Mutating a minibinder against a RelE/ParE family toxin

The surface in question was a mix of helix, strand and loop, with aromatic, aliphatic and charged side chains, on a Bacillaceae RelE/ParE family toxin from a type II toxin-antitoxin system. The binder was a helical protein of 65 residues. All structures and binding changes here came from computation, and none was measured at the bench.

Target: MEIKSNNDYEVIWIDRARIKLAEMSKFNIDPNLVFRRSLSLLSKDPKKVAYDLVNTDNDVGYEFNGYYWILINNVIVIYEVLDNENKVLVDASFFANTAWAHYVFWHIEPEDWDDIKF

Starting binder: MSEKEKIKKIEKMLSSLSKMINALYKMLEQMEEYPDEVTENTLKQVFFRGIQPLIKIIKIIKEAQ

Folding the sequences together gives this model.
Amino acid sequence: MEIKSNNDYEVIWIDRARIKLAEMSKFNIDPNLVFRRSLSLLSKDPKKVAYDLVNTDNDVGYEFNGYYWILINNVIVIYEVLDNENKVLVDASFFANTAWAHYVFWHIEPEDWDDIKF
Amino acid sequence: MSEKEKIKKIEKMLSSLSKMINALYKMLEQMEEYPDEVTENTLKQVFFRGIQPLIKIIKIIKEAQ
Repeated sequence: MEIKSNNDYEVIWIDRARIKLAEMSKFNIDPNLVFRRSLSLLSKDPKKVAYDLVNTDNDVGYEFNGYYWILINNVIVIYEVLDNENKVLVDASFFANTAWAHYVFWHIEPEDWDDIKF
Repeated sequence: MSEKEKIKKIEKMLSSLSKMINALYKMLEQMEEYPDEVTENTLKQVFFRGIQPLIKIIKIIKEAQ
């Protein structure tokens, strides 16, 4: 009887993304918790757990269009899935509670942020 | 603002709301297993900012009456 093996993905953070995550400790974020959770969440079915693909006209965010993203403890984690290598590459991370992130990932216009005042 | 411009703005607002709702469902599924005050704060901010277009659509409709 064959036991179907767990086809876990190896989750690899590019150094720049890992450094950016560490810098977020200034926002009361635990970088080690985010890192460990990313390994758990993205190793099993990384395409299914994704919130969406990045799709923005923002000139900084545009370079990530077509990459997957997920939110972990107020950190946007942007990644690609390399099925032929059974790997997930985390290419970038960003603090989520900014007008830029709200626009890029949730499509909330920056102007609407100021319109709350009426 | 012209009628065409109003319609385009409403369409963009509705598209944003749809994508925000999908992201919120994903967050809520994960929060059942991994509750976190920091993630809750992001969810609140996204929600309150995301409903502003709906409030504006309601105002436009009411003013047309």

Each mutant was compared with the parent sequence, meaning the best design up to that point. The starting binder had no reliable docked position, so its contacts were unknown.

1. S15Y put an aromatic ring in place of a serine in the binder's first helix. The mutant was thought to be about as able to bind the target as the parent sequence. It also lacked a dependable pose and was set aside.

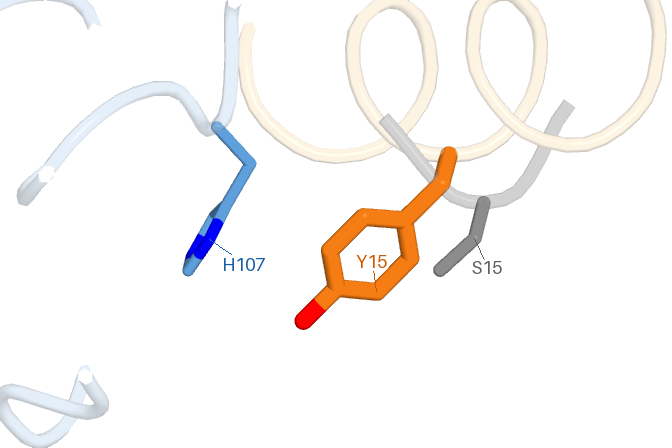
S15Y near target His107, with the old side chain in gray, the new one in orange and target residues in blue. Dashes in these pictures mark polar contacts in a single prediction; the description keeps to bonds found in a majority of the models.

2. A23R added a charge to helix 1, while R49L and G50Q altered helix 2. Predicted engagement of the target persisted essentially unchanged. Docking stayed uncertain, and none of the three was kept.

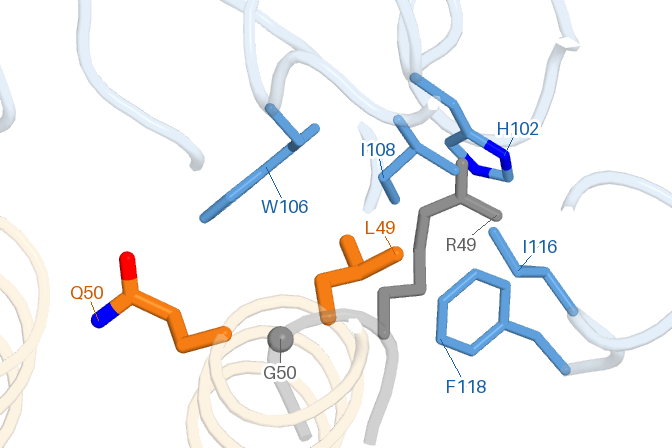
R49L and G50Q with target His102, Trp106, Ile108, Ile116 and Phe118, the old binder overlaid on the new pose.

3. Y34F and T39V each removed a hydroxyl from the binder's connecting loop, and R49H shortened a basic side chain in helix 2. Modelled binding underperformed the parent sequence. With no trustworthy pose, the loss could not be traced to a contact.

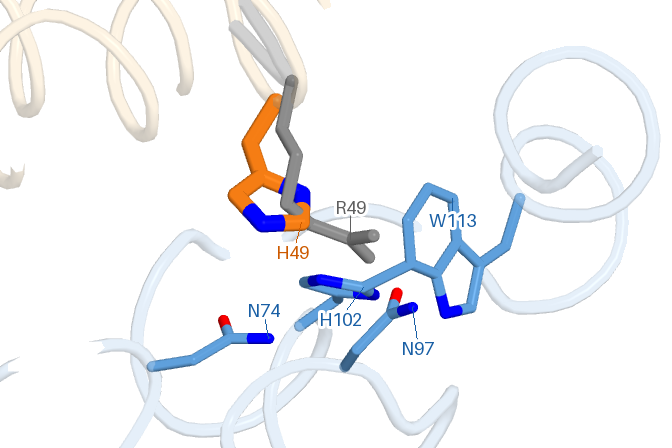
R49H with target Asn74, Asn97, His102 and Trp113, the old binder overlaid on the new pose.

4. K26E reversed a charge in helix 1. This was thought to leave the binder less able to bind. The mutation stood alone, so lysine appeared preferable to glutamate here, although no reliable pose showed why.

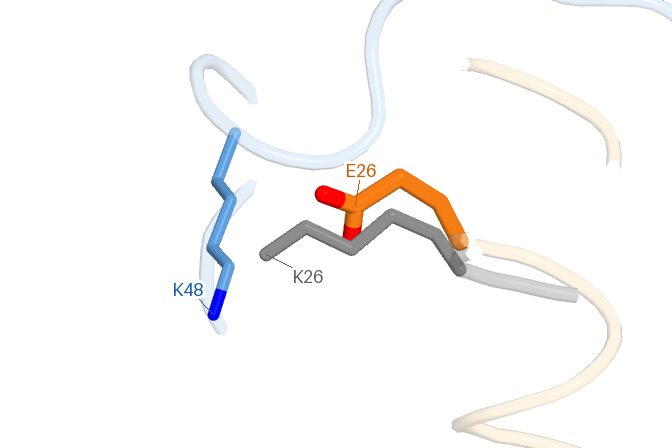
K26E beside target Lys48, the old binder overlaid on the new pose.

5. D36F swapped an acidic loop residue for an aromatic one. Computed engagement waned. The complex remained too uncertain to offer an explanation.

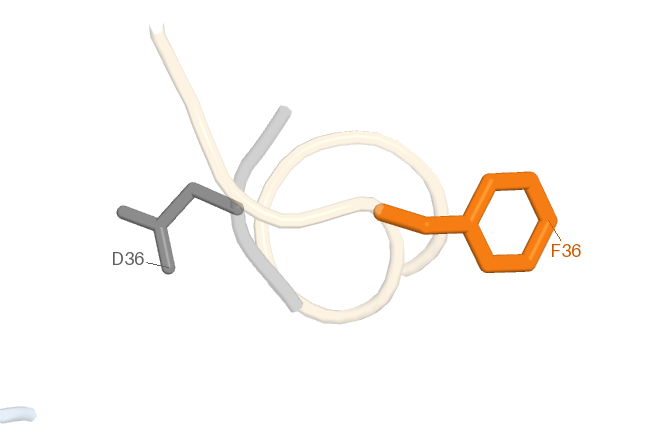
D36F, the old binder overlaid on the new pose, with no target residue near enough to draw.

6. A23L enlarged a small hydrophobic residue in helix 1. Predicted binding paralleled the parent sequence. The extra bulk brought no settled pose, and alanine stayed.

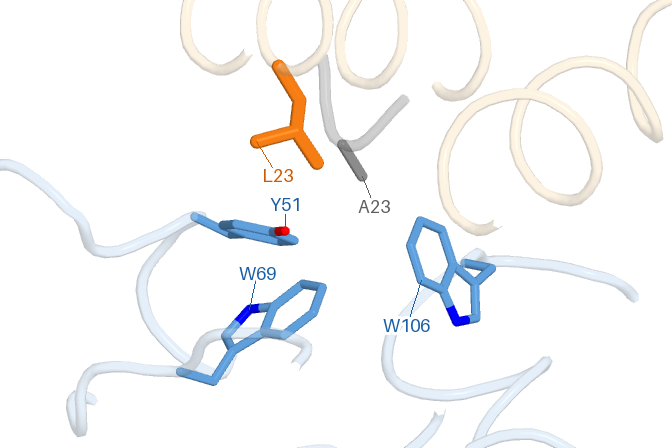
A23L with target Tyr51, Trp69 and Trp106.

7. K9R and K56R exchanged lysine for arginine, one in each helix, and K26D introduced an acid. The mutant was expected to be less able to bind and still had no clear placement. Given K26E, the acid at position 26 was a plausible but unproven cause.

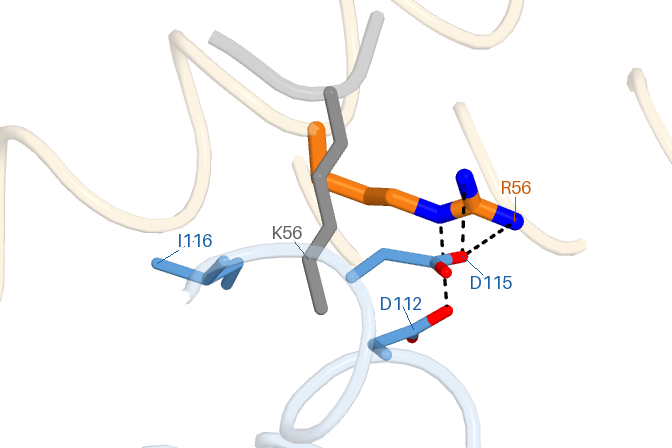
K56R with target Asp112, Asp115 and Ile116, the old binder overlaid on the new pose.

8. T39V in the loop came with R49K and Q52R in helix 2. Modelled engagement declined. Like mutant 3, this one carried Val39 and lacked Arg49, but unreliable docking and the combined mutations prevented blaming either.

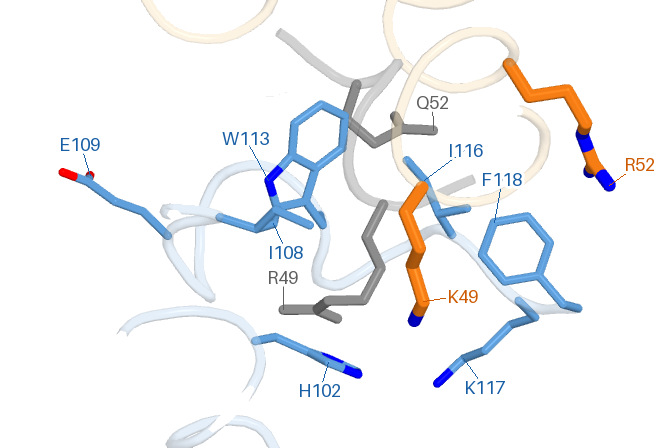
R49K and Q52R with target His102, Trp113, Ile116, Lys117 and Phe118.

9. K26E and Q30K changed charges in helix 1, and R49L removed one from helix 2. Predicted binding fell short of the parent sequence, again without a firm pose. That fitted the earlier losses with an acid at position 26. The starting binder remained the parent sequence.

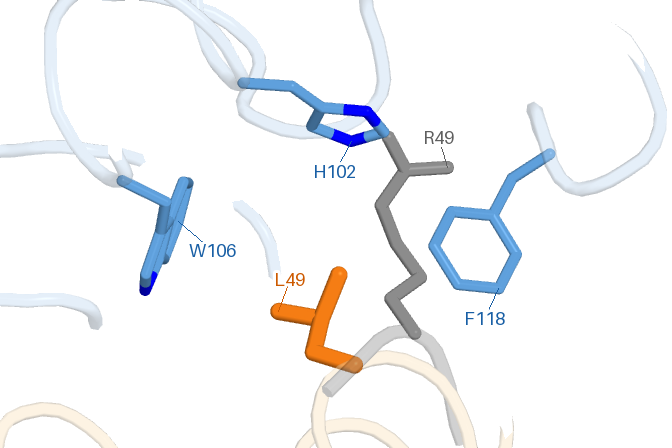
R49L with target His102, Trp106 and Phe118, the old binder overlaid on the new pose.

10. V38P put a proline into the loop, while T42E added an acid to helix 2 and P53V took a proline out of it. The mutant was thought to be better able to bind, and it became the parent sequence. A credible pose now emerged. Glu42 lay against target Leu71, Ile72 and Asn73 and hydrogen-bonded to the backbone of Asn73 and Asn74. Val53 packed against target Ile116, and Pro38 grazed target Arg37 and Asn73. Removing a helical proline may have steadied helix 2 while the glutamate anchored it, but no mutation was tested separately.

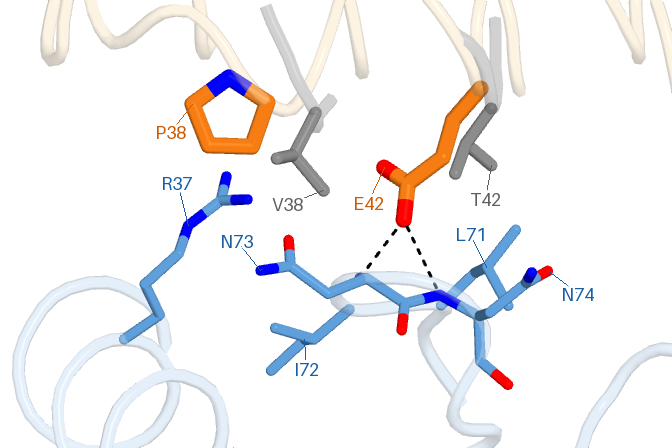
T42E and V38P with target Arg37, Leu71, Ile72, Asn73 and Asn74, the old binder overlaid on the new pose.

11. M27R replaced a helix 1 methionine that rested against target Tyr51. Predicted engagement waned sharply, and the pose became unreliable. Methionine can mould itself to an aromatic ring, whereas arginine probably forced a charge into a hydrophobic patch.

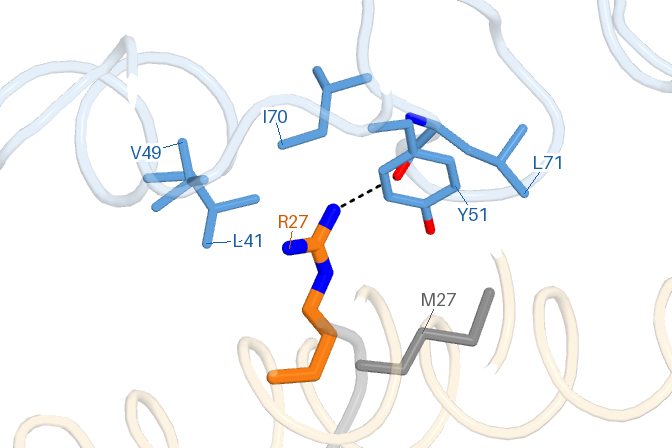
M27R with target Leu41, Val49, Tyr51, Ile70 and Leu71.

12. P38K replaced the loop proline that brushed target Arg37 and Asn73. Computed binding roughly matched the parent sequence. Lys38 packed against target Asn73 to no apparent benefit, suggesting a tolerant position, and proline was retained.

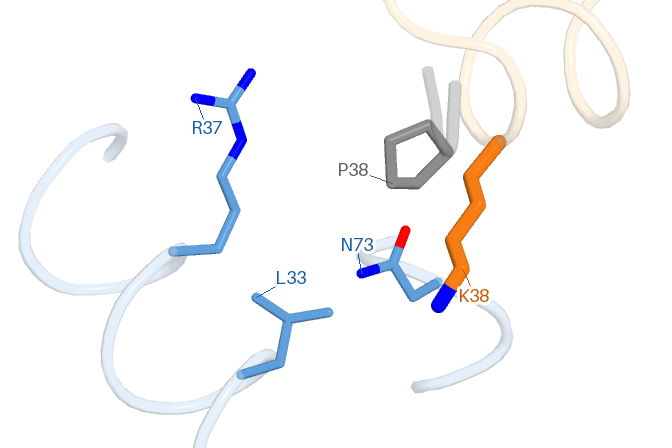
P38K with target Leu33, Arg37 and Asn73.

13. K12E, M20F and K26Y all fell in helix 1. Lys12 had formed a salt bridge with target Glu109, and Met20 had packed against target Trp106 and Ile108. Lys26 had lain against target Ala50 and Tyr51, hydrogen-bonding to the backbone of Lys48 and Ala50. The mutant was expected to be far less able to bind, and it lost its defined pose. Charge repulsion at 12, crowding at 20 or lost hydrogen bonds at 26 could each have contributed.

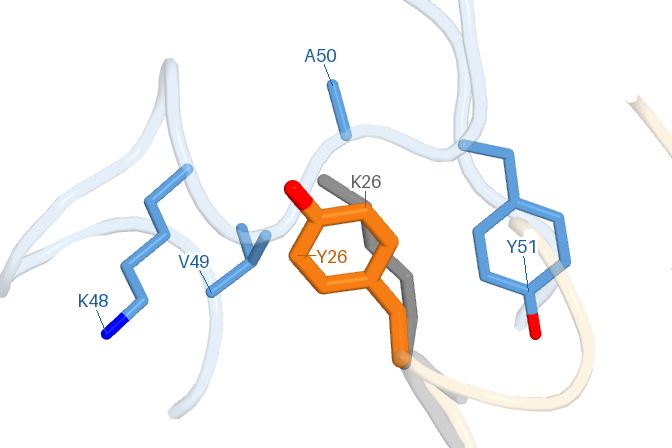
K26Y with target Lys48, Val49, Ala50 and Tyr51, the mutant overlaid on the earlier pose.

14. T39A trimmed a loop threonine that hydrogen-bonded to target Arg37. Predicted engagement intensified greatly, and this mutant became the parent sequence. Ala39 made no consistent contact itself, but binder Glu37 gained a salt bridge with target Arg37, and binder Tyr34 met target Val49. Meanwhile, binder Lys26 and Gln52 lost backbone hydrogen bonds to target Ala50 and Lys117 respectively, and Glu42 stopped packing against target Asn73. The smaller side chain probably let the loop resettle and freed the arginine for a charged partner. Valine, branched like threonine, had appeared here only in mixed mutants predicted to be weaker.

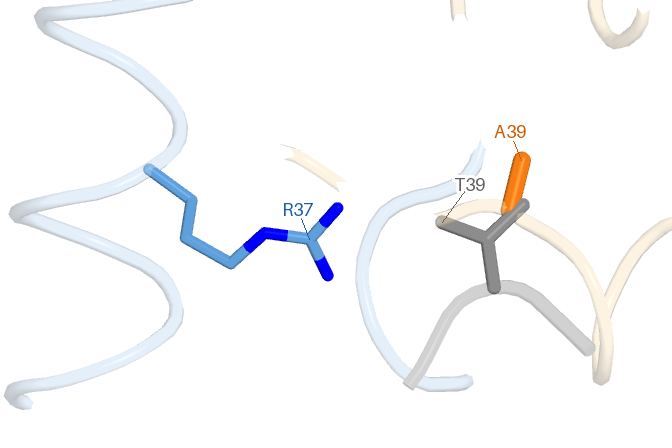
T39A beside target Arg37.

15. K19I and A23R changed helix 1, and V53F changed helix 2. Lys19 had paired with target Asp52 and lain against Trp106 and His107. Ala23 had nestled against target Tyr51 and Trp106, and Val53 against target Ile116. Modelled binding badly underperformed the parent sequence, with no dependable pose left. A lost salt bridge and two oversized side chains were all plausible causes. A23R had been part of neutral mutant 2, but its parent had no defined interface to disrupt.

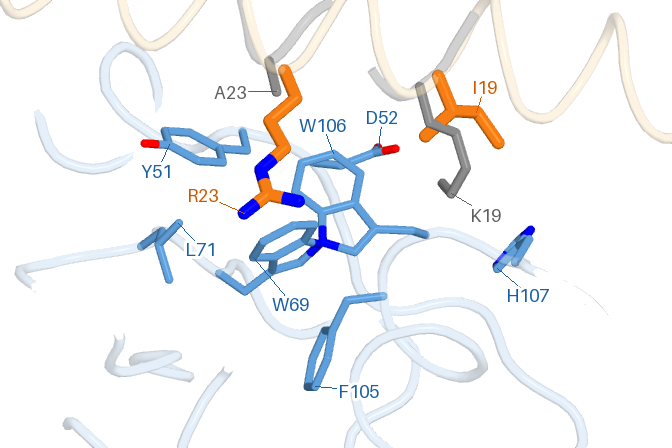
A23R and K19I with target Tyr51, Asp52, Trp69, Trp106 and His107, the mutant overlaid on the earlier pose.

16. K8E and Q30I altered helix 1, and Q52K altered helix 2. Lys8 had no lasting contact, while Gln30 had touched target Leu41 and Gln52 target Ile116. The mutant was thought to be better able to bind and became the parent sequence. Glu8 stayed clear of the target, Ile30 packed against target Val49, and Lys52 reached both Ile116 and Phe118 on the target. Binder Glu42 gained a salt bridge with target Arg37 and regained its packing on Asn73. Binder Asn22 lost a hydrogen bond to the target's Tyr51 backbone, and Lys56 lost its salt bridge with target Asp112. Better hydrophobic packing may have outweighed those losses, though the credit could not be divided.

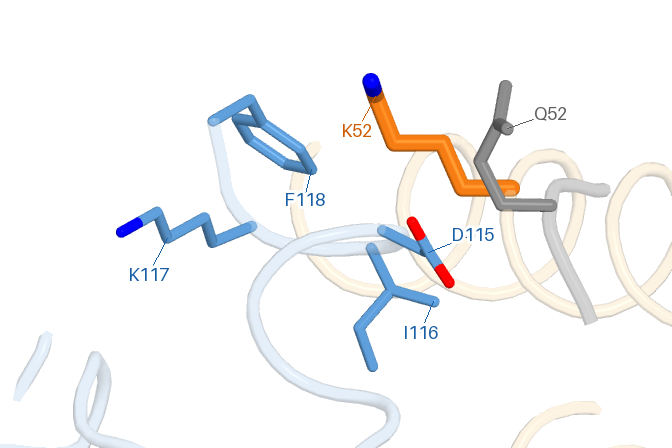
Q52K with target Asp115, Ile116, Lys117 and Phe118.

17. E33D shortened a helix 1 acid paired with target Lys48, and Q45K and F48N changed helix 2. Gln45 had skimmed target Asn74 and Phe118, and Phe48 had packed against that same phenylalanine. Computed engagement waned steeply. Asp33 kept the salt bridge and Lys45 hydrogen-bonded to target Asn74, but Asn48 found no regular partner. The binder's Asn22 and Lys56 recovered the bonds lost in mutant 16, while Glu42 lost its packing on target Asn73. Removing the aromatic contact was the likeliest cause, although F48N was never tested alone.

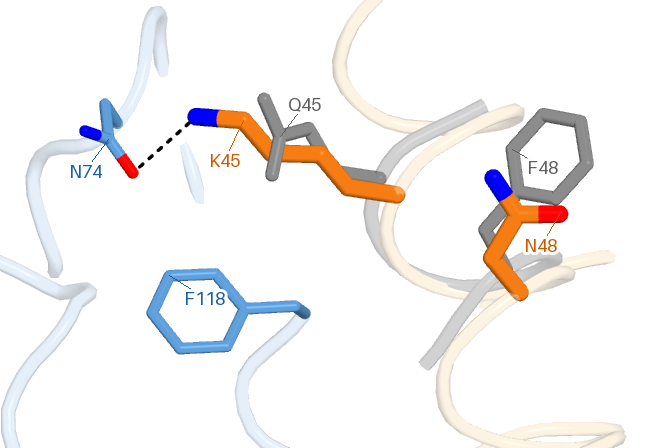
Q45K and F48N with target Asn74 and Phe118.

Mutant 16 was the best overall, carrying K8E, Q30I, V38P, T39A, T42E, Q52K and P53V. It had a confidently modelled interface and was predicted to bind far better than the starting binder.

Final binder: MSEKEKIEKIEKMLSSLSKMINALYKMLEIMEEYPDEPAENELKQVFFRGIKVLIKIIKIIKEAQ

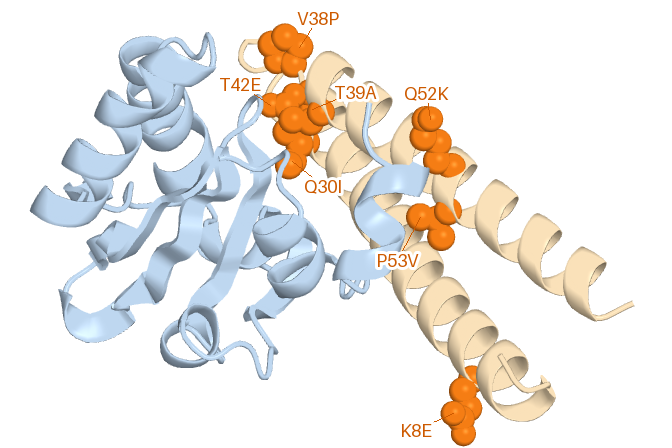
The final complex, with the target in pale blue, the binder in pale orange and the mutated side chains as orange spheres.

The predictions favored a nonpolar face on binder helix 1, with Met20, a small Ala23, Met27 and Ile30 covering target Ile108, Trp106, Tyr51 and Val49. Charges flanked it: binder Lys9, Lys12, Lys19 and Glu33 paired with target Asp112, Glu109, Asp52 and Lys48 respectively, and binder Lys26 bonded to the target backbone. Around the loop they favored alanine at 39, with acids at 37 and 42 facing target Arg37. In helix 2, Phe48, Arg49, Lys52 and Val53 covered the target's Ile116 and Phe118 patch, with Arg49 also bonding to target Asn97 and His102, and Lys56 pairing with target Asp115.

The clearest things to avoid were arginine at 27, an acid at 26 and threonine at 39. On weaker evidence from combined mutations, the predictions also disfavored proline at 53, added bulk at 20, 23 or 53 in the docked binder, and giving up the lysines at 12 and 19 or the aromatic ring at 48.